Mutating a minibinder against a Flavonifractor peptidoglycan binding-like domain-containing protein

Target sequence: MYDWTPIPPGGRSAALQPAQAMFLELSQVLNGPQPGPVDGRHSGTSIQNVLWLQRMLGQAQTGVLDGPLFFRLAHLHRLCRRCGGT

Starting binder sequence: HLVKEIKKLIKKSKDIKEIRSLARLLIKNGSFKDFKKFVKSSSSETRAVLLATMANVIAKVAKKFGPEAFDNDEFYKDDKENSPIDKKIKKVQ

Computed backbone of the complex, before any changes:
Amino acid sequence: MYDWTPIPPGGRSAALQPAQAMFLELSQVLNGPQPGPVDGRHSGTSIQNVLWLQRMLGQAQTGVLDGPLFFRLAHLHRLCRRCGGT
Amino acid sequence: HLVKEIKKLIKKSKDIKEIRSLARLLIKNGSFKDFKKFVKSSSSETRAVLLATMANVIAKVAKKFGPEAFDNDEFYKDDKENSPIDKKIKKVQ
């Protein structure tokens, strides 16, 4: 894994901002992800989007964003661009 | 033949766990081009599960071969059977 410190619900990290941006873009083309701020604060919509991704992947719904989950989010985001998203 | 049957089962299913399992089989036995086409014809709920499942497969493959190769737009091109992504998935799967 990359050197990722897991971000639990209620946490704060600048590393969360790329994920929040990806979820914002996903919210435009998929049902489930919701638009939210890109502020590095893991609350509200940020937590809900991580729970949604964990549910889609069949993972425990902890709301924790870690390196493995971020990596999957990045590939999902890229796939939506390549598969037309909608 | 097998791919066609998997697609039928995915379209009939309302169980996200079942769809996820069938999606893994579809990815293993089909091509990325065929997968993209099927995603576009699927319901929005099914589409999300299919895409997340493919992302999970790609992430596992990319961990084995290095993530930079899989973050490249060239990797996702699908203008051929046995595209670069298909070759990597088949080697791991």

All structures here were computer models, and every effect on binding was predicted from them rather than measured.

Trial 1. The binder received leucine in place of Ala55, asparagine in place of Ala59 and serine in place of Ala62. These helix 4 alanines lay against target His75 and Leu76, Phe71 and Arg72, and Phe71, respectively. When the mutations entered the starting design, the first parent, predicted binding weakened greatly. No reliable pose emerged; larger or more polar side chains may have disrupted a close fit.

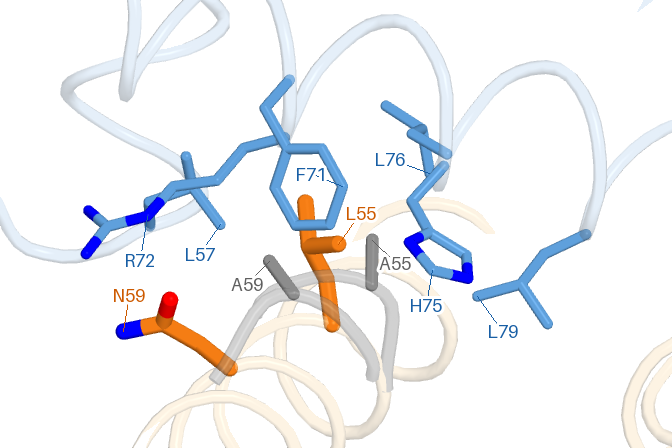
Leucine at 55 and asparagine at 59 near target Phe71, Arg72, His75 and Leu76, with old side chains gray, new ones orange and target residues blue. Each close-up shows one of several predicted models, with close polar atoms joined by dashes; a bond that most other predictions lack is treated as absent in the text.

Trial 2. Consider isoleucine in place of Phe32, aspartate in place of Asn56 and asparagine in place of Lys60. Phe32 had touched target Leu79, Asn56 had met Leu57 and hydrogen-bonded to Arg72, and Lys60 had grazed Arg72. Predicted binding hardly moved, and the parent stayed. Ile32 lost contact, while target Arg72 gained a salt bridge from Asp56 and a hydrogen bond from Asn60, perhaps compensating.

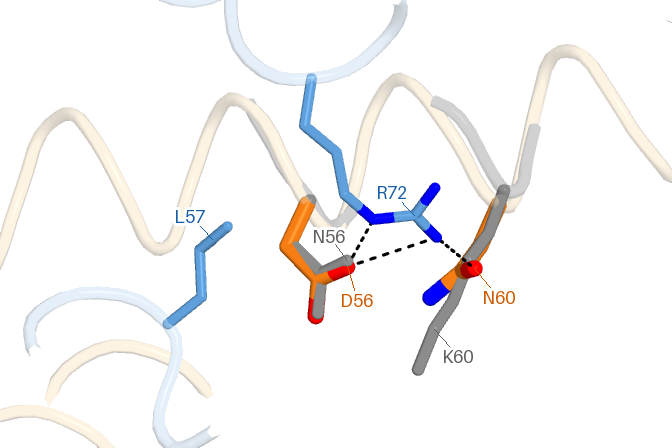
Aspartate at 56 and asparagine at 60, with target Leu57 and Arg72.

Trial 3. Valine went in place of Ile16, glutamine in place of Lys40 and alanine in place of Asp73. Ile16 had brushed target Arg55 and Met56, Lys40 had rested on Cys83, and Asp73 had paired with Arg82. The computed verdict was impairment. Gln40 hydrogen-bonded to the target's Cys83 backbone, but Ala73 gave up the salt bridge, a plausible cost.

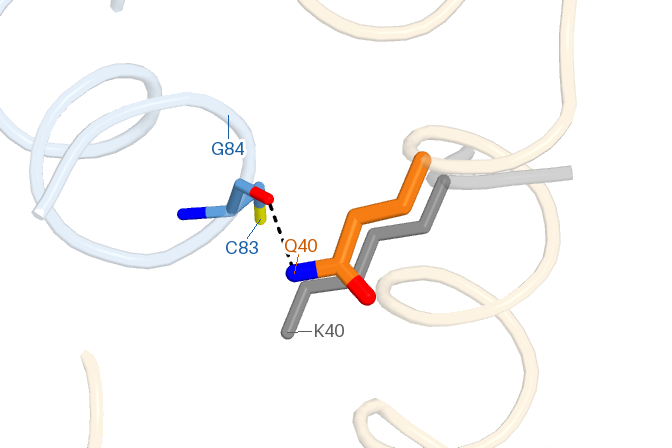
Glutamine at 40, with target Cys83 and Gly84.

Trial 4. This variant had glutamine in place of Val49, tyrosine in place of Met54, lysine in place of Ala55 and glutamate in place of Asp71. In order, the originals had grazed target Met56, touched Leu79, touched His75 and Leu76, and salt-bridged Arg78. Here the mutations sharply lowered predicted binding. The pose was uncertain; lysine may have fitted poorly in a tight, partly nonpolar site.

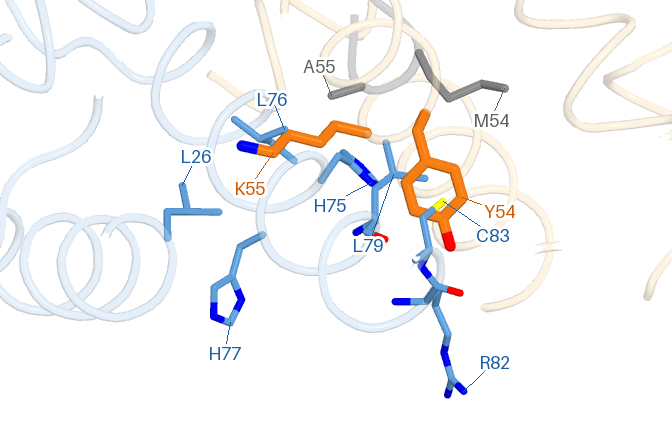
Lysine at 55 and tyrosine at 54, overlaid on the parent's pose near target His75, Leu76 and Leu79.

Trial 5. We introduced valine in place of Phe32, glutamine in place of Lys40, phenylalanine in place of Arg47 and lysine in place of Tyr76. Phe32 and Lys40 had touched target Leu79 and Cys83, respectively. Arg47 had hydrogen-bonded to target Thr86, and Tyr76 to His75 while lying across Arg78, Leu79 and Arg82. What we saw was much looser predicted binding, with no dependable pose. Lys76 may have been repelled by those arginines.

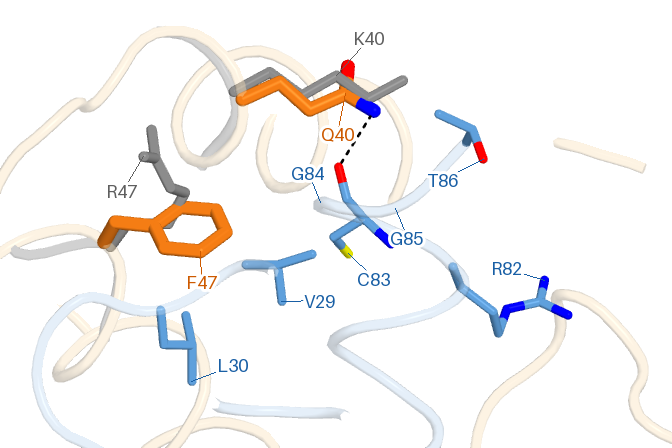
Phenylalanine at 47 and glutamine at 40, near target Leu30, Cys83 and Thr86.

Trial 6. Helix 4 took proline in place of Val49, glutamine in place of Met54 and methionine in place of Ala55, positions facing target Met56, Leu79 and the His75–Leu76 pair, respectively. When these entered the parent, modelled binding fell steeply. The binder could not be placed reliably; proline may have distorted the helix, or methionine crowded the interface.

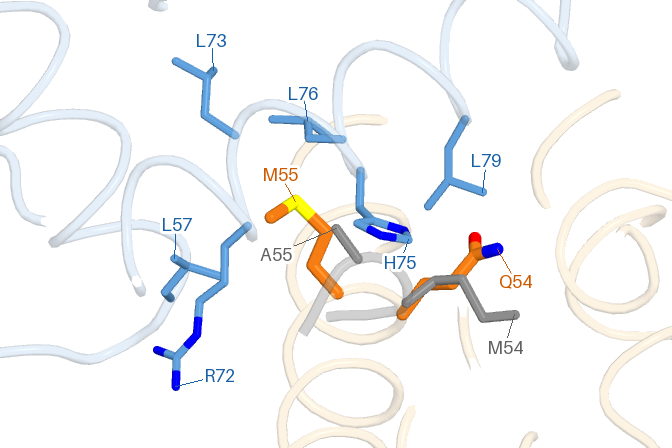
Methionine at 55 and glutamine at 54, near target His75, Leu76 and Leu79.

Trial 7. Consider isoleucine in place of Arg20, valine in place of Lys36, tryptophan in place of Asn56 and serine in place of Ile58. Arg20 had hydrogen-bonded to the target backbone at Arg55 and Met56, Lys36 to that at Arg82, and Asn56 to Arg72; Ile58 had covered His75 and Leu79. Predicted binding worsened greatly, leaving no trustworthy pose. Removing hydrogen bonding and nonpolar packing together was probably too much.

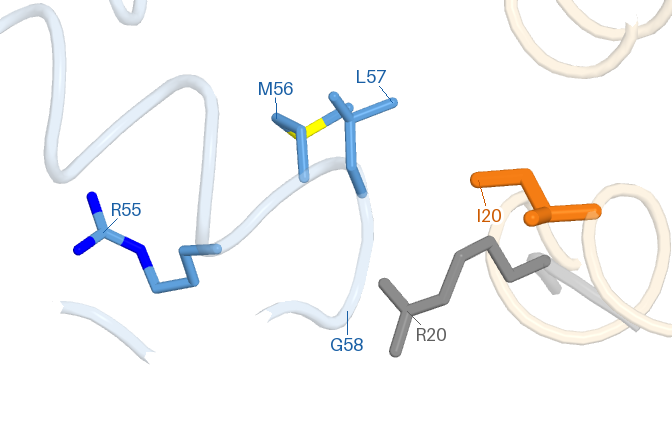
Isoleucine at 20, beside target Arg55 through Gly58.

Trial 8. Lysine went in place of Arg20, tryptophan in place of Phe32, alanine in place of Met54 and proline in place of Asn56. Arg20 had held the target backbone, Phe32 and Met54 had shared target Leu79, and Asn56 had bonded to Arg72. The computed verdict was severe impairment. No clear pose formed, and a mid-helix proline, unable to donate a backbone hydrogen bond, was one suspect.

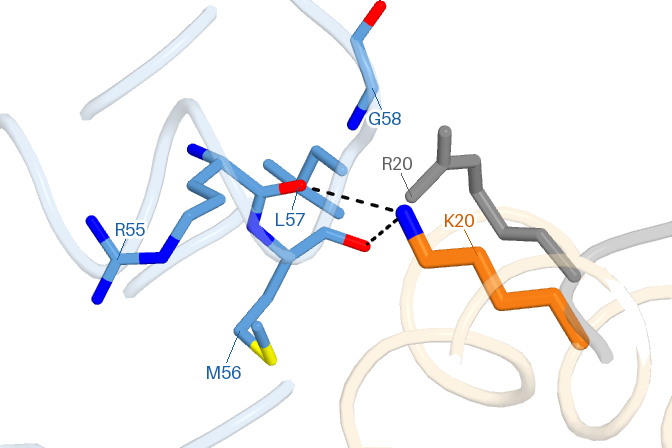
Lysine at 20, with target Arg55, Met56, Leu57 and Gly58.

Trial 9. This variant had lysine in place of Arg20, asparagine in place of Lys40, histidine in place of Arg47 and serine in place of Asn56. Their target partners had included Arg55 and Met56, Cys83, Thr86, and Arg72, respectively. Here predicted binding dropped sharply, and the pose was unresolved. The replacements remained polar but were shorter, so they may have lacked reach.

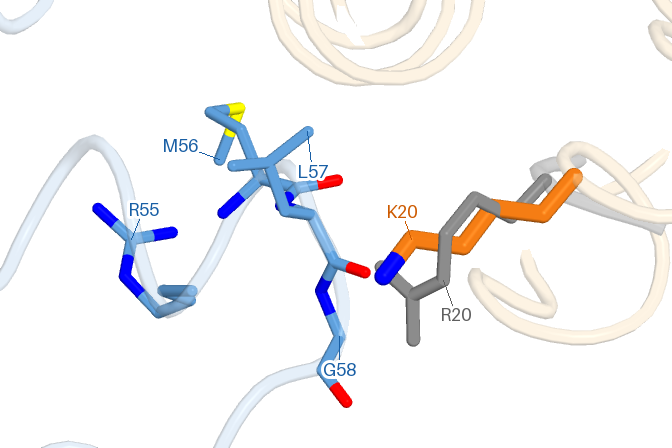
Lysine at 20, overlaid on the parent's pose beside target Arg55 through Gly58.

Trial 10. We introduced leucine in place of Ala59, threonine in place of Asp71, valine in place of Asp73 and leucine in place of Tyr76. Ala59 had met target Phe71 and Arg72; the others had engaged the stretch from His75 to Arg82. We saw far looser predicted binding. Leu59 additionally reached target His75, but both aspartate salt bridges vanished and Leu76 only grazed target Arg78, losses that probably outweighed the gain.

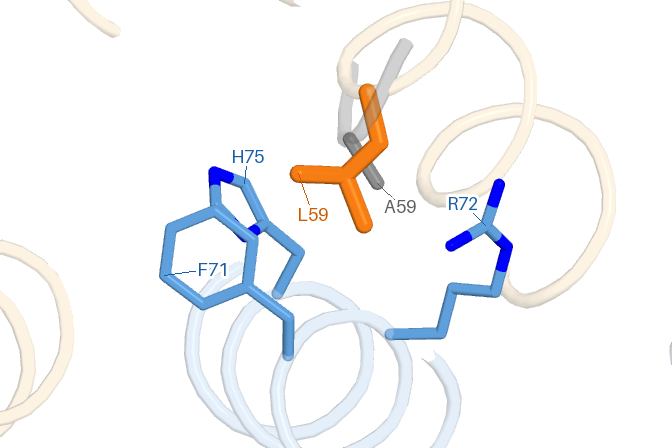
Leucine at 59, with target Phe71, Arg72 and His75.

Trial 11. The binder took lysine in place of Arg47, glutamate in place of Lys63, glycine in place of Pro67 and phenylalanine in place of Tyr76. Arg47 had held target Thr86, Lys63 nothing, Pro67 Tyr2 and Phe71, and Tyr76 the His75–Arg82 stretch. When these entered the parent, predicted binding was essentially unchanged, and they were not kept. Lys47 and Gly67 lost contact, and Phe76 retained only target Arg78 and Arg82. New salt bridges, from Glu63 to target Arg72 and Asp73 to target Arg78, may have balanced this.

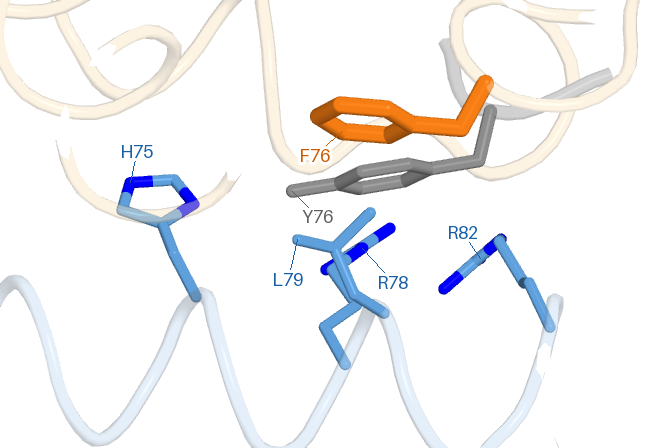
Phenylalanine at 76, with target His75, Arg78, Leu79 and Arg82.

Trial 12. Consider glutamate in place of Lys60, isoleucine in place of Val61, leucine in place of Lys91 and leucine in place of Val92. Only Lys60 had approached the target, brushing Arg72. Predicted binding improved, and this variant became the parent. None of the new residues made lasting contact. Elsewhere, Val39 gained target Cys83 and Ala48 gained Met56, while Arg20 and Arg47 each lost a hydrogen bond. Removing positive charge near target Arg72 may have helped, but the contacts did not settle the cause.

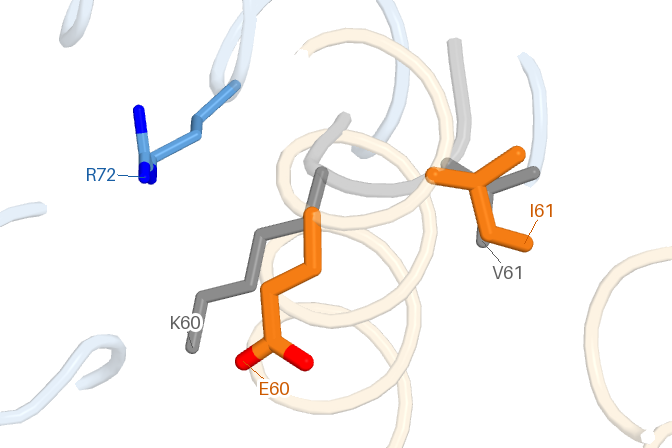
Glutamate at 60 and isoleucine at 61, with target Arg72.

Trial 13. Phenylalanine went in place of Lys28, leucine in place of Phe38 and tyrosine in place of Lys88, none of which had steadily touched the target. The computed verdict was improvement, and all were carried into the new parent. The replacements also stayed off the interface. However, Phe32 and Phe35 settled against target Cys83 and Arg20 regained its bond to Met56, while Ile16 lost contacts, suggesting an indirect adjustment of the helices.

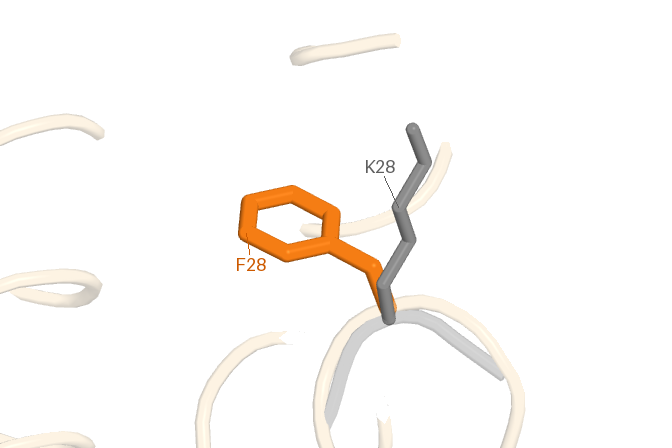
Phenylalanine at 28, with no target residue near enough to draw.

Trial 14. This variant had glutamine in place of Arg20, isoleucine in place of Asn56 and aspartate in place of Tyr76. The originals had hydrogen-bonded to target Arg55 and Met56, Leu57 and Arg72, and His75, respectively. Here the mutations greatly lowered predicted binding. Gln20 kept only target Met56, Ile56 merely leaned on Leu57, and Asp76 salt-bridged Arg78. That charge pair apparently could not replace the lost bonds and aromatic packing.

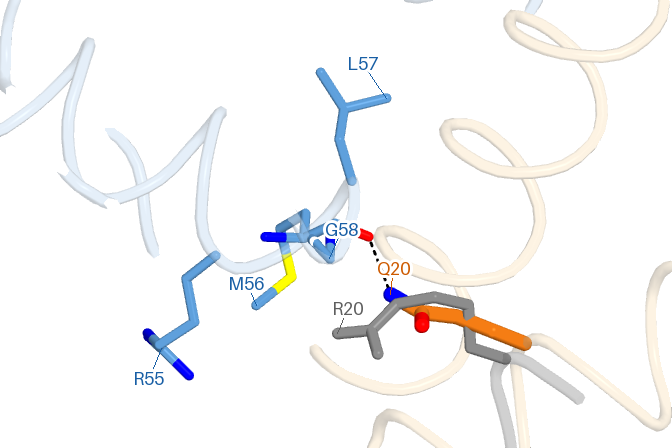
Glutamine at 20, beside target Arg55 through Gly58.

Trial 15. We introduced arginine in place of Lys36, asparagine in place of Leu51 and isoleucine in place of Ala52. Lys36 had touched target Cys83; Leu51 had nestled among Leu76, Leu79, Cys80 and Cys83; Ala52 had met Met56 and Leu57. We saw much looser predicted binding and no credible pose. Burying a polar amide in that nonpolar patch, or crowding position 52, could explain it.

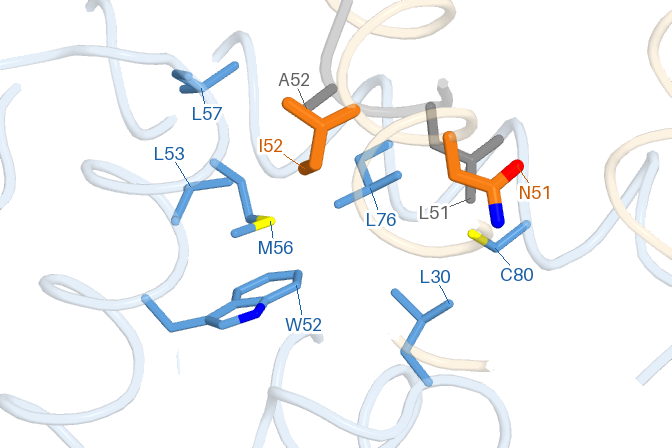
Asparagine at 51 and isoleucine at 52, near target Met56, Leu57, Leu76 and Cys80.

Trial 16. The binder took leucine in place of Phe32, serine in place of Ala48 and aspartate in place of Asn56. These had contacted target Leu79 and Cys83, Trp52 and Met56, and Leu57 and Arg72, respectively. When the mutations entered the parent, modelled binding weakened greatly. Ser48 kept its partners and Asp56 salt-bridged target Arg72, but Leu32, Phe35 and Val39 all left target Cys83. Since trial 2 had tolerated similar changes at 32 and 56, the polar serine or the different parent may have mattered.

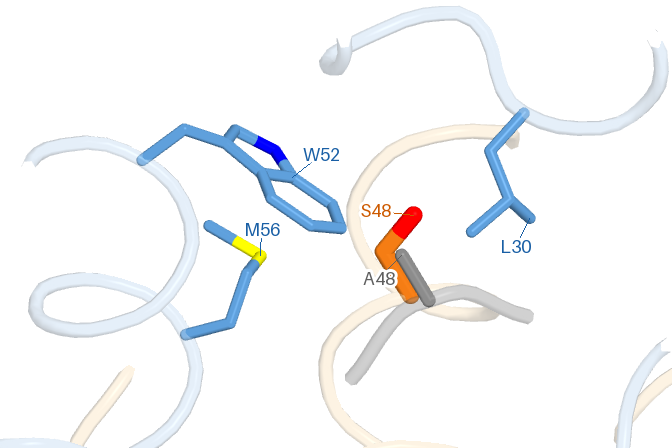
Serine at 48, with target Leu30, Trp52 and Met56.

Trial 17. Consider valine in place of Glu45, tryptophan in place of Arg47 and valine in place of Ala55. Glu45 had grazed target Arg55, Arg47 had touched Leu30, and Ala55 had met Arg72 and Leu76. Predicted binding worsened. Trp47 and Val55 reached more of the target, but Asn56 lost its bond to target Arg72, Ala48 left Trp52 and Ala59 left Phe71. The extra bulk may have displaced helix 4.

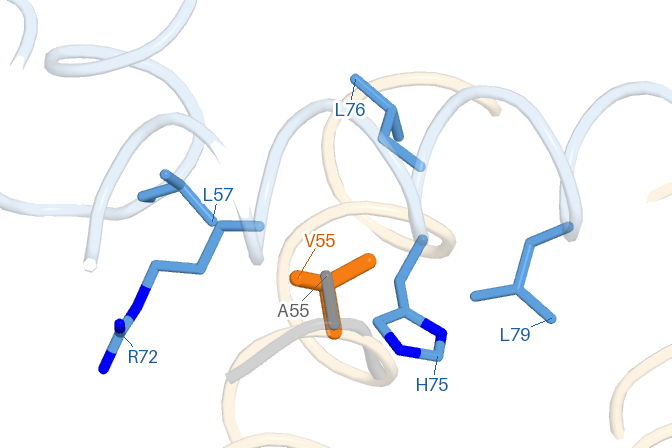
Valine at 55, near target Leu57, Arg72, His75 and Leu76.

The best design was that of trial 13, carrying Phe28, Leu38, Glu60, Ile61, Tyr88, Leu91 and Leu92. Its modelled interface was confident, and its predicted binding far exceeded that of the start.

Final binder sequence: HLVKEIKKLIKKSKDIKEIRSLARLLIFNGSFKDFKKLVKSSSSETRAVLLATMANVIAEIAKKFGPEAFDNDEFYKDDKENSPIDKYIKLLQ

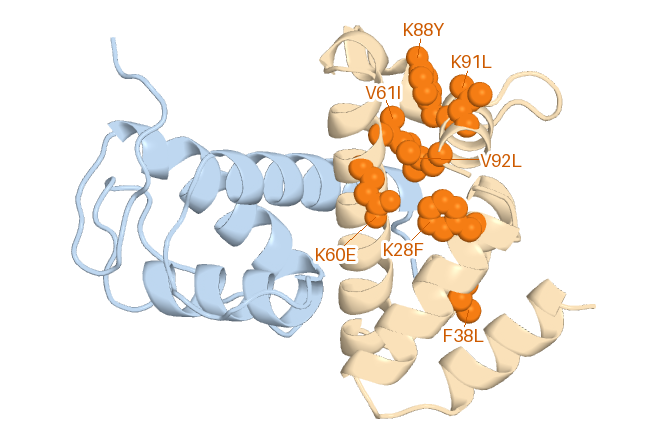
The final complex, with the target pale blue, the binder pale orange and mutated side chains as orange spheres.

Because mutations came in groups, the lessons were inferences. The predictions favored a close-fitting helix 4, with small alanines at 48, 52, 55, 59 and 62 and nonpolar Leu51, Met54 and Ile58 over the target surface around Met56, Phe71, Leu76 and Leu79. Phe32, Phe35 and Val39 enclosed target Cys83. Polar anchors completed the interface: Arg20 on the target backbone at Arg55 and Met56, Asn56 at target Arg72, and acidic Asp73 at target Arg82, with an aromatic ring at 76 against target Arg78 and Arg82.

The predictions disfavored variants that enlarged Ala55, replaced Arg20 or Asp73, made the nonpolar core polar or put proline in helix 4. Both predicted gains came from leaving the main contact residues intact and changing outlying positions, in sets that reduced the binder's positive charge against this arginine-rich site.